# Shaping a minibinder to the surface of YuzF

The binder covers a patch of YuzF, an uncharacterized *Bacillus subtilis* protein, where a helix and a strand present nonpolar side chains bordered by polar and charged ones.

Target sequence: MVNQGSPQLVSLVDPYVYQTIKKLIGSRFVIQTVRDTVRGRLIDVKPDHITIEGARNSVCLIRIQHMISVTPDYSERV

Starting 70-residue minibinder: SLAFALSEAEARTIRNMRWLLNIYEKLVPPKREDAIAREVRRNIRAMFRRALRRYPGNRRVRELARLVLQ

In silico complex, binder last:
């Protein structure tokens, strides 16, 4: 049931959300998803997902539709 | 002017508004990021205005928009 090339998949992409999140590349966040919590620096933004770089250059891709909360993280020094 | 199936696109819009509201409220503008934070908040307000225009009959959209657009 993933990426079925339907009009609904096209409507999942919100260019204003995408463009707004892109301005935050380089900033750090704590992101709560349906499965877990991911902390790190936002390094890439695509229309349907974002990429977070955490400790030891680990990389996590998070689908935007799975994000529950996004909190700026100013508590840690880089 | 909304051409999408309301249940799916409407739900996605509400989900996006919820976590964008969290950024809107919690994005503290440190000195070097003040201009960026203002731009991000401006864009979130614009997105909420468009959502309200697209789904004016949805109570949840109206409630979320009120928190941002006053």

Binder helix 1 lays Trp19, Ile23 and Leu27 across this patch, while helix 2 runs along target Tyr16, Thr20 and Lys23. All structures here, and every gain, loss or tie, are computed rather than measured. Each swap changes the binder and is judged against the current lead, initially the starting design.

## 1. What does Asn43→Lys do?

Prediction: The swap is expected to hurt. Asn43, on helix 2, rests against target Thr20; with lysine, no reliable binding arrangement emerges. A positive charge may sit poorly near target Lys23.

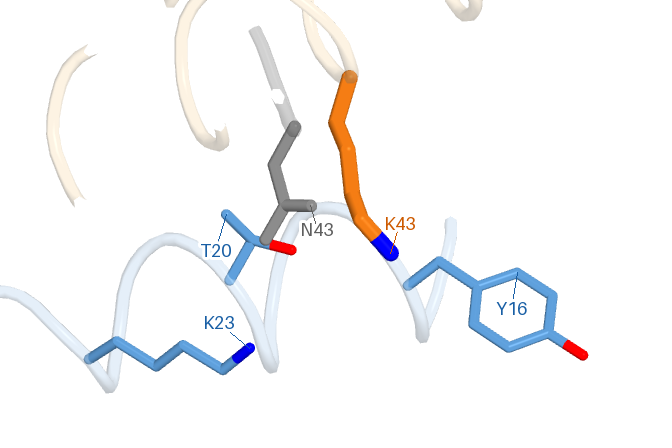
Asn43→Lys, with the old side chain gray, the new one orange, and target Tyr16, Thr20 and Lys23 blue. Each close-up shows one of several predicted models, with close polar atoms joined by dashes; the text goes by what most predictions agree on, which may be fewer bonds.

## 2. How does Arg15→Ser/Leu27→Phe fare?

Prediction: The pair is predicted to weaken binding. On helix 1, Arg15 only grazes target Gln65, while Leu27 fits against target Leu24 and Pro72. A ring may be too bulky there, but the new complex is uncertain and neither swap is isolated.

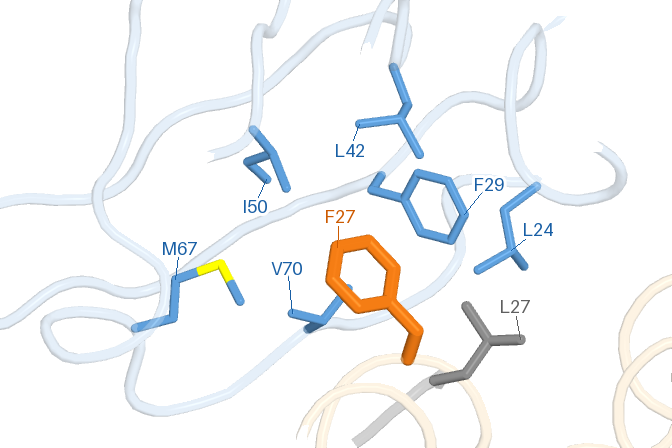
Leu27→Phe near target Leu24, Phe29 and Val70, with the old binder overlaid on the new pose.

## 3. What about Arg12→Ile/Glu39→Met?

Prediction: This design is predicted to impair binding. Arg12 hydrogen-bonds to the backbone of target Ser11, and Glu39 forms a salt bridge with target Lys23. Nonpolar side chains can do neither, which may explain why the binder finds no clear placement.

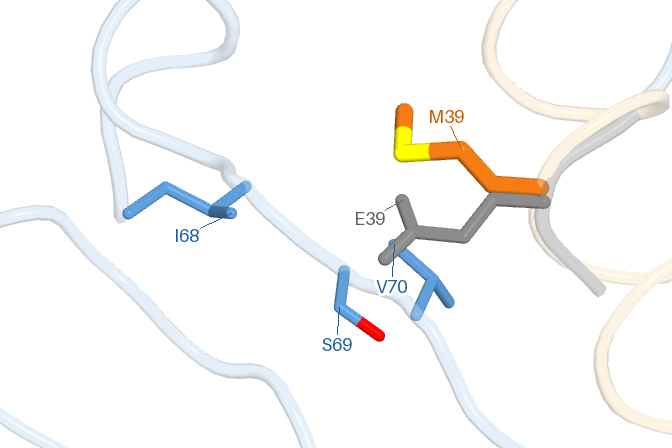
Glu39→Met with target Ile68, Ser69 and Val70, the old binder overlaid on the new pose.

## 4. What follows from Arg50→Leu?

Prediction: The swap is predicted to be neutral and is not kept. Leucine preserves this helix 2 position's contact with target Tyr16 and adds target Leu12, while binder Arg12 gains a salt bridge to target Asp14. The contacts do not explain the tie.

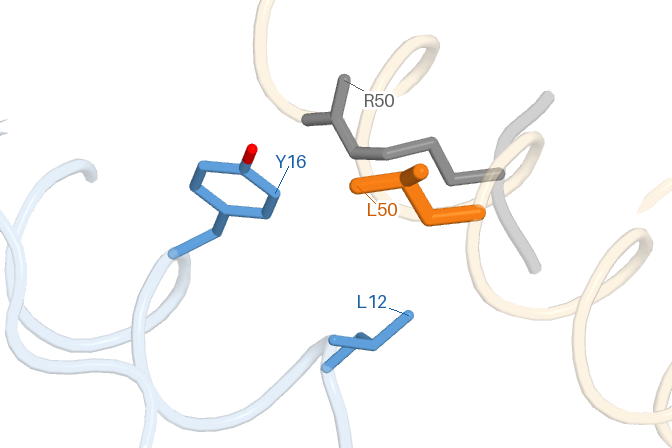
Arg50→Leu beside target Leu12 and Tyr16.

## 5. What does Arg15→Gln/Trp19→Tyr/Leu27→Phe do?

Prediction: Together these are predicted to diminish binding. Trp19 spans target Val17, Ile21, Ile64, Met67 and Val70. Tyrosine's hydroxyl may suit that greasy surface poorly, but with three swaps and no dependable structure, the cause stays open.

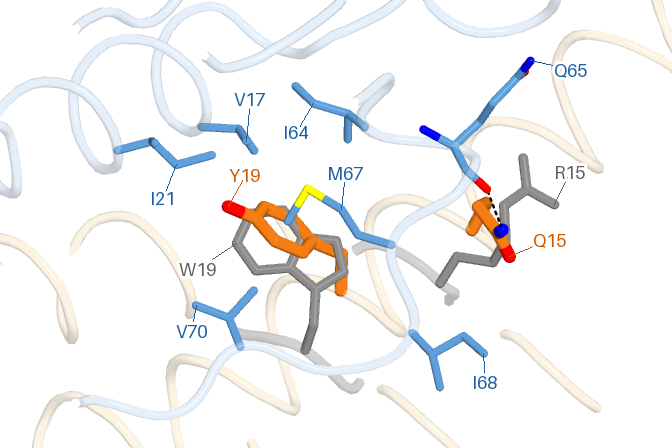
Trp19→Tyr/Arg15→Gln near target Val17, Gln65, Met67 and Val70.

## 6. How does Asn16→Gln/Met47→Gly/Arg50→Ala fare?

Prediction: This design is predicted to boost binding greatly and becomes the current lead. On helix 1, Asn16 simply touched target Val17. The longer glutamine also reaches target Val13 and hydrogen-bonds to Ser11 and Asp14.

On helix 2, Gly47 and Ala50 give up most of their predecessors' contact with target Tyr16. Binder Leu20 now meets target Thr20, and Trp19 bonds to the backbone of target Ile68. Smaller side chains may let the helices settle differently, though no single swap can claim the gain.

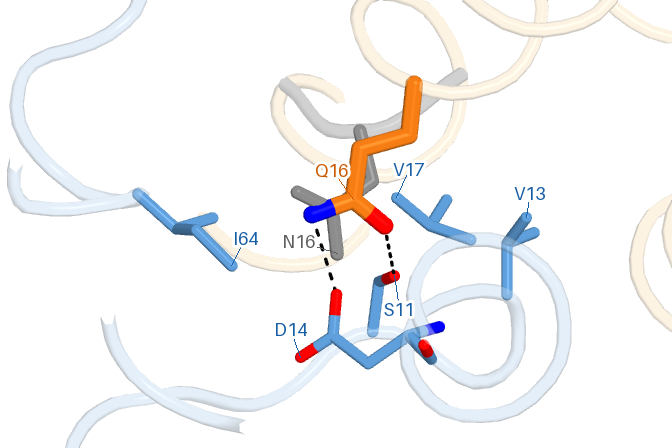
Asn16→Gln among target Ser11, Val13, Asp14 and Val17.

## 7. What about Arg15→Tyr/Gln16→His?

Prediction: The pair is expected to hurt badly. Arg15 only brushes target Met67 and Ile68, whereas Gln16 bonds to target Ser11 and Asp14. The new placement is unresolved; histidine may lack glutamine's reach, or tyrosine may crowd the interface.

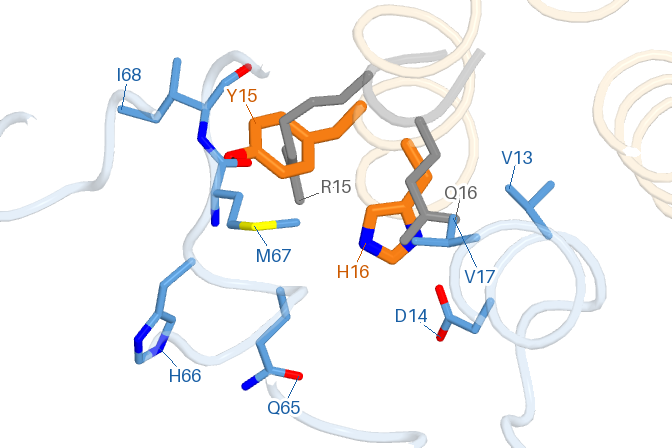
Gln16→His/Arg15→Tyr near target Asp14, Val17, Met67 and Ile68.

## 8. What follows from Ile23→Gln?

Prediction: The swap is predicted to be strongly deleterious. Ile23 lies against target Thr20, Leu24 and Pro72, and glutamine yields no convincing complex. Burying an amide on this largely nonpolar surface is probably costly.

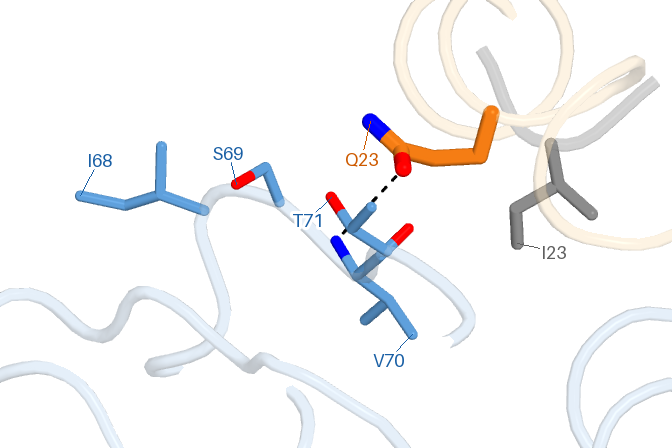
Ile23→Gln with target Ile68 through Thr71, the old binder overlaid on the new pose.

## 9. What does Ala46→Phe do?

Prediction: Phenylalanine is predicted to weaken binding sharply. Ala46, on helix 2, sits against target Tyr16. The variant has no trustworthy fit, suggesting too little room for a second ring.

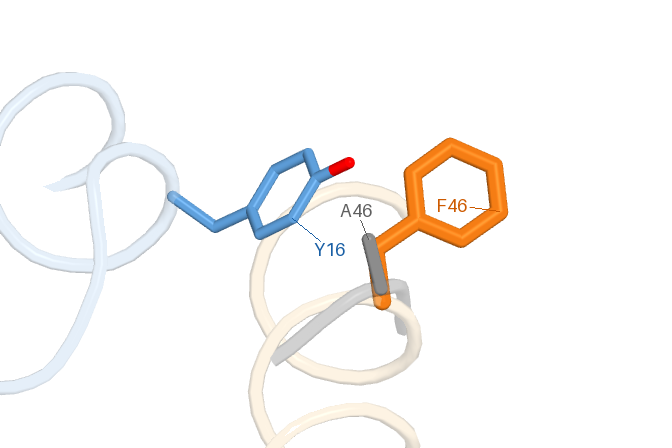
Ala46→Phe beside target Tyr16.

## 10. How does Leu20→Trp/Ile23→Phe fare?

Prediction: These swaps are predicted to impair binding severely. Leu20 contacts target Val17 and Thr20, one helical turn from Ile23. Two aromatic side chains may overfill this seam, although the resulting structure is too uncertain to tell.

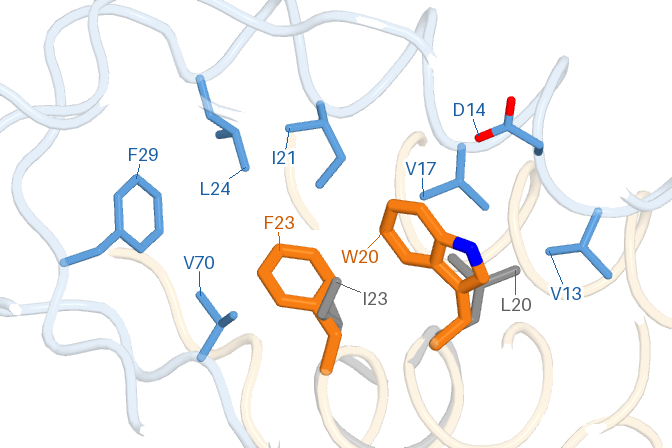
Ile23→Phe/Leu20→Trp near target Val17, Ile21 and Leu24, with the old binder overlaid on the new pose.

## 11. What about Lys26→Tyr/Ala46→Glu/Gly47→Phe?

Prediction: The trio is expected to hurt, with some doubt. Tyr26 keeps target Pro72 and adds Tyr74, Glu46 stays on target Tyr16, and Phe47 reaches target Asp14 and Val17. But the binder shifts, and Gln16 loses hydrogen bonds to target Ser11 and Asp14. Added bulk may disturb the existing fit.

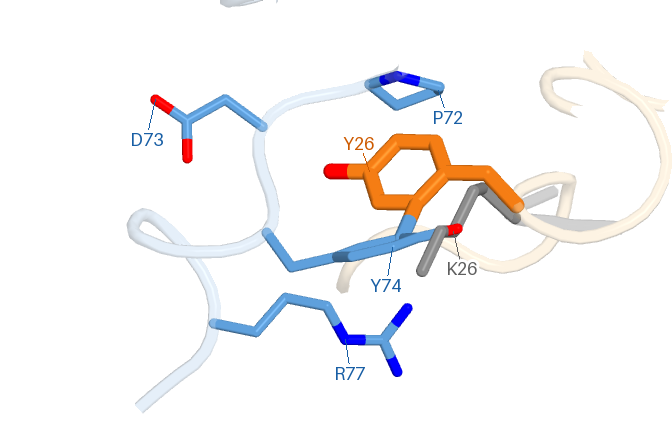
Lys26→Tyr beside target Pro72, Tyr74 and Arg77.

## 12. What follows from Ala46→Ile?

Prediction: Isoleucine is predicted to diminish binding greatly. As with phenylalanine, the binder cannot be placed reliably. The space facing target Tyr16 seems to suit alanine's methyl group better than a large hydrophobic side chain.

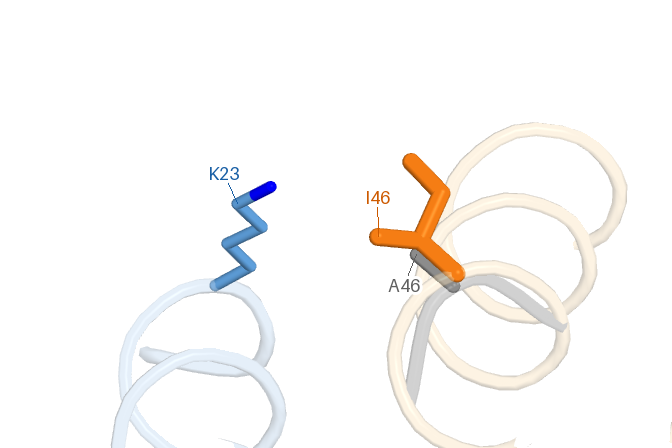
Ala46→Ile with target Lys23, the old binder overlaid on the new pose.

## 13. What does Asn43→Leu do?

Prediction: Leucine is predicted to improve binding and joins the current lead. Asn43 only skimmed target Tyr16, Gln19 and Thr20; Leu43 settles against target Gln19. Polar side chains have carbon stems, and leucine plausibly covers one without stranding a polar group of its own.

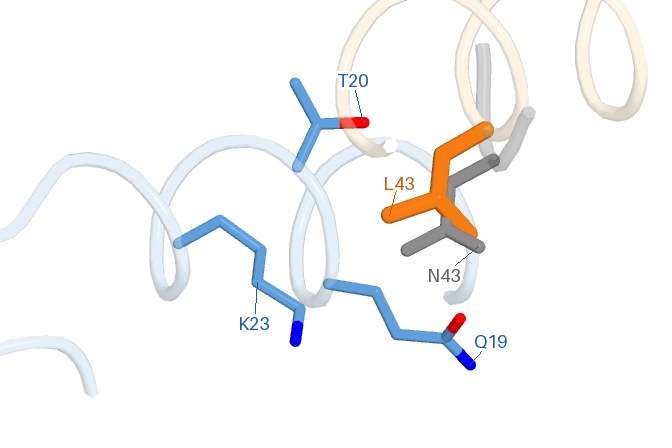
Asn43→Leu beside target Gln19, Thr20 and Lys23.

## 14. How does Trp19→Leu/Pro30→Gln fare?

Prediction: The pair is predicted to strengthen binding greatly, and both swaps carry forward. Trp19 spread from target Val17 to Val70, whereas Leu19 rests on target Met67. The binder shifts: Gln16 regains target Val13, Asn22 meets target Ser69, and Leu27 reaches target Phe29, while Lys26 leaves target Pro72.

A smaller residue may let its neighbours fit better. Binder loop position 30 makes no lasting contact before or after, but replacing proline could matter through backbone flexibility.

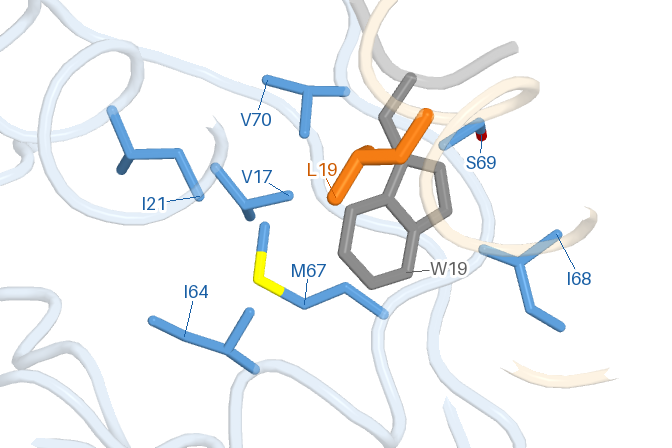
Trp19→Leu among target Val17, Ile64, Met67 and Val70.

## 15. What about Leu43→Ser?

Prediction: Serine is predicted to be highly deleterious. It trades leucine's packing against target Gln19 and Lys23 for hydrogen bonds to target Thr20 and the Tyr16 backbone. Binder Gln16 also loses its hydrogen bonds, and Leu19 leaves target Met67. The new bonds apparently cannot repay these losses.

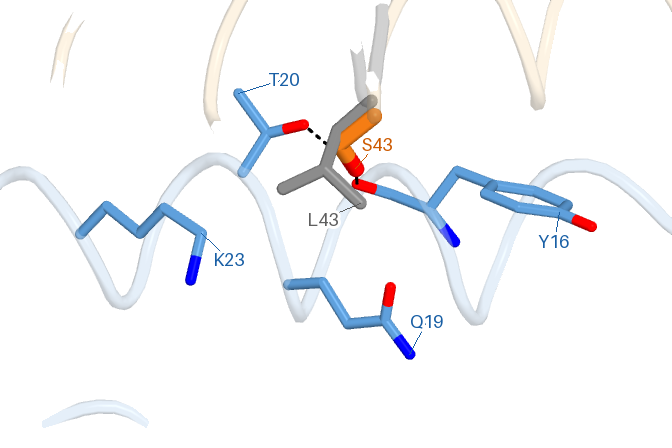
Leu43→Ser beside target Tyr16, Gln19, Thr20 and Lys23.

## 16. What follows from Ala5→Leu?

Prediction: The swap is expected to make little difference, so the current lead stands. Early in helix 1, Ala5 grazed target Leu9; leucine covers both Leu9 and Pro7. Binder Gln16 loses its bonds to target Ser11 and Asp14, perhaps cancelling that gain.

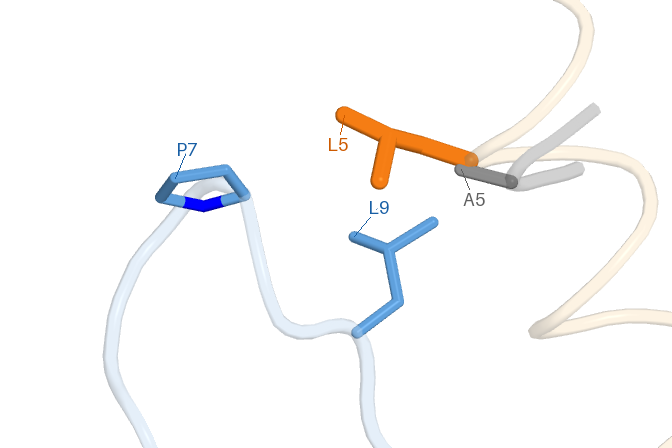
Ala5→Leu near target Pro7 and Leu9.

## 17. What does Leu43→Asn/Ala50→Arg do?

Prediction: Restoring these starting residues is predicted to weaken binding. Asn43 only brushes target Gln19 and Lys23, which leucine covered. Arg50 contacts target Tyr16 and forms a salt bridge with Asp14, while binder Arg12 loses its own bridge and Gln16 switches to backbone partners. The arginines may compete, though neither swap is isolated here.

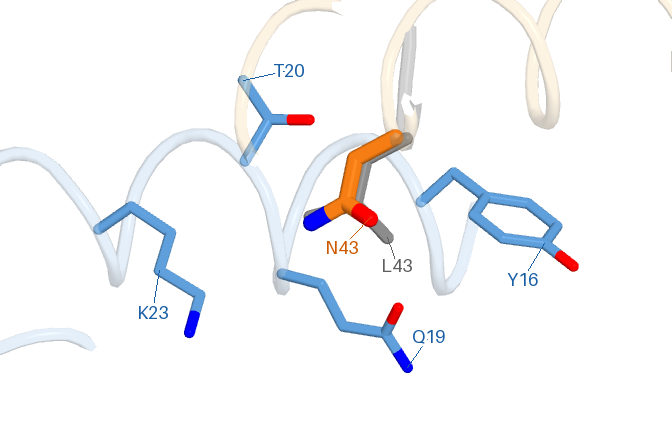
Leu43→Asn beside target Tyr16, Gln19, Thr20 and Lys23.

## What does YuzF want from a binder?

The best overall is design 14, predicted to bind far better than the start. It carries Asn16→Gln/Trp19→Leu/Pro30→Gln/Asn43→Leu/Met47→Gly/Arg50→Ala.

Final sequence: SLAFALSEAEARTIRQMRLLLNIYEKLVPQKREDAIAREVRRLIRAGFRAALRRYPGNRRVRELARLVLQ

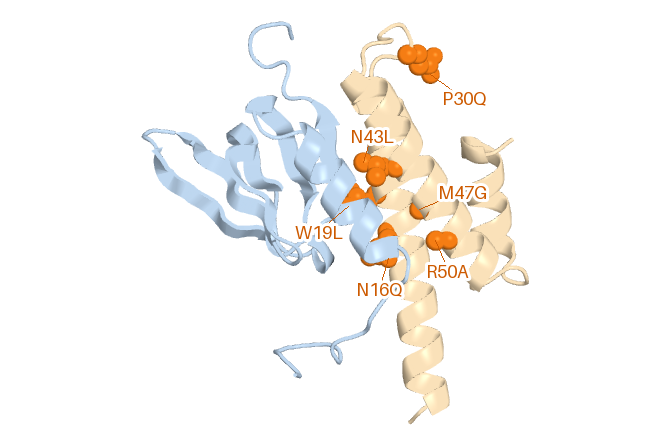
The final complex, with the target pale blue, the binder pale orange, and side chains that differ from the start as orange spheres.

The predictions favor medium-sized aliphatic side chains along binder helix 1: Leu19 on target Met67, Leu20 and Ile23 around target Thr20, and Leu27 against target Phe29 and Pro72. Polar contacts accompany them, with Arg12 and Gln16 engaging target Asp14, and Asn22 bonding to the backbone of target Val70.

On helix 2, they favor leucine at 43, against target Gln19 and Lys23, and alanine at 46, facing target Tyr16. Small residues at binder positions 47 and 50 are supported only in combination, as are Gln16 and Leu19. The predictions argue against polar swaps at 23 or 43, bulky hydrophobic residues at 46, and paired aromatics at 20 and 23.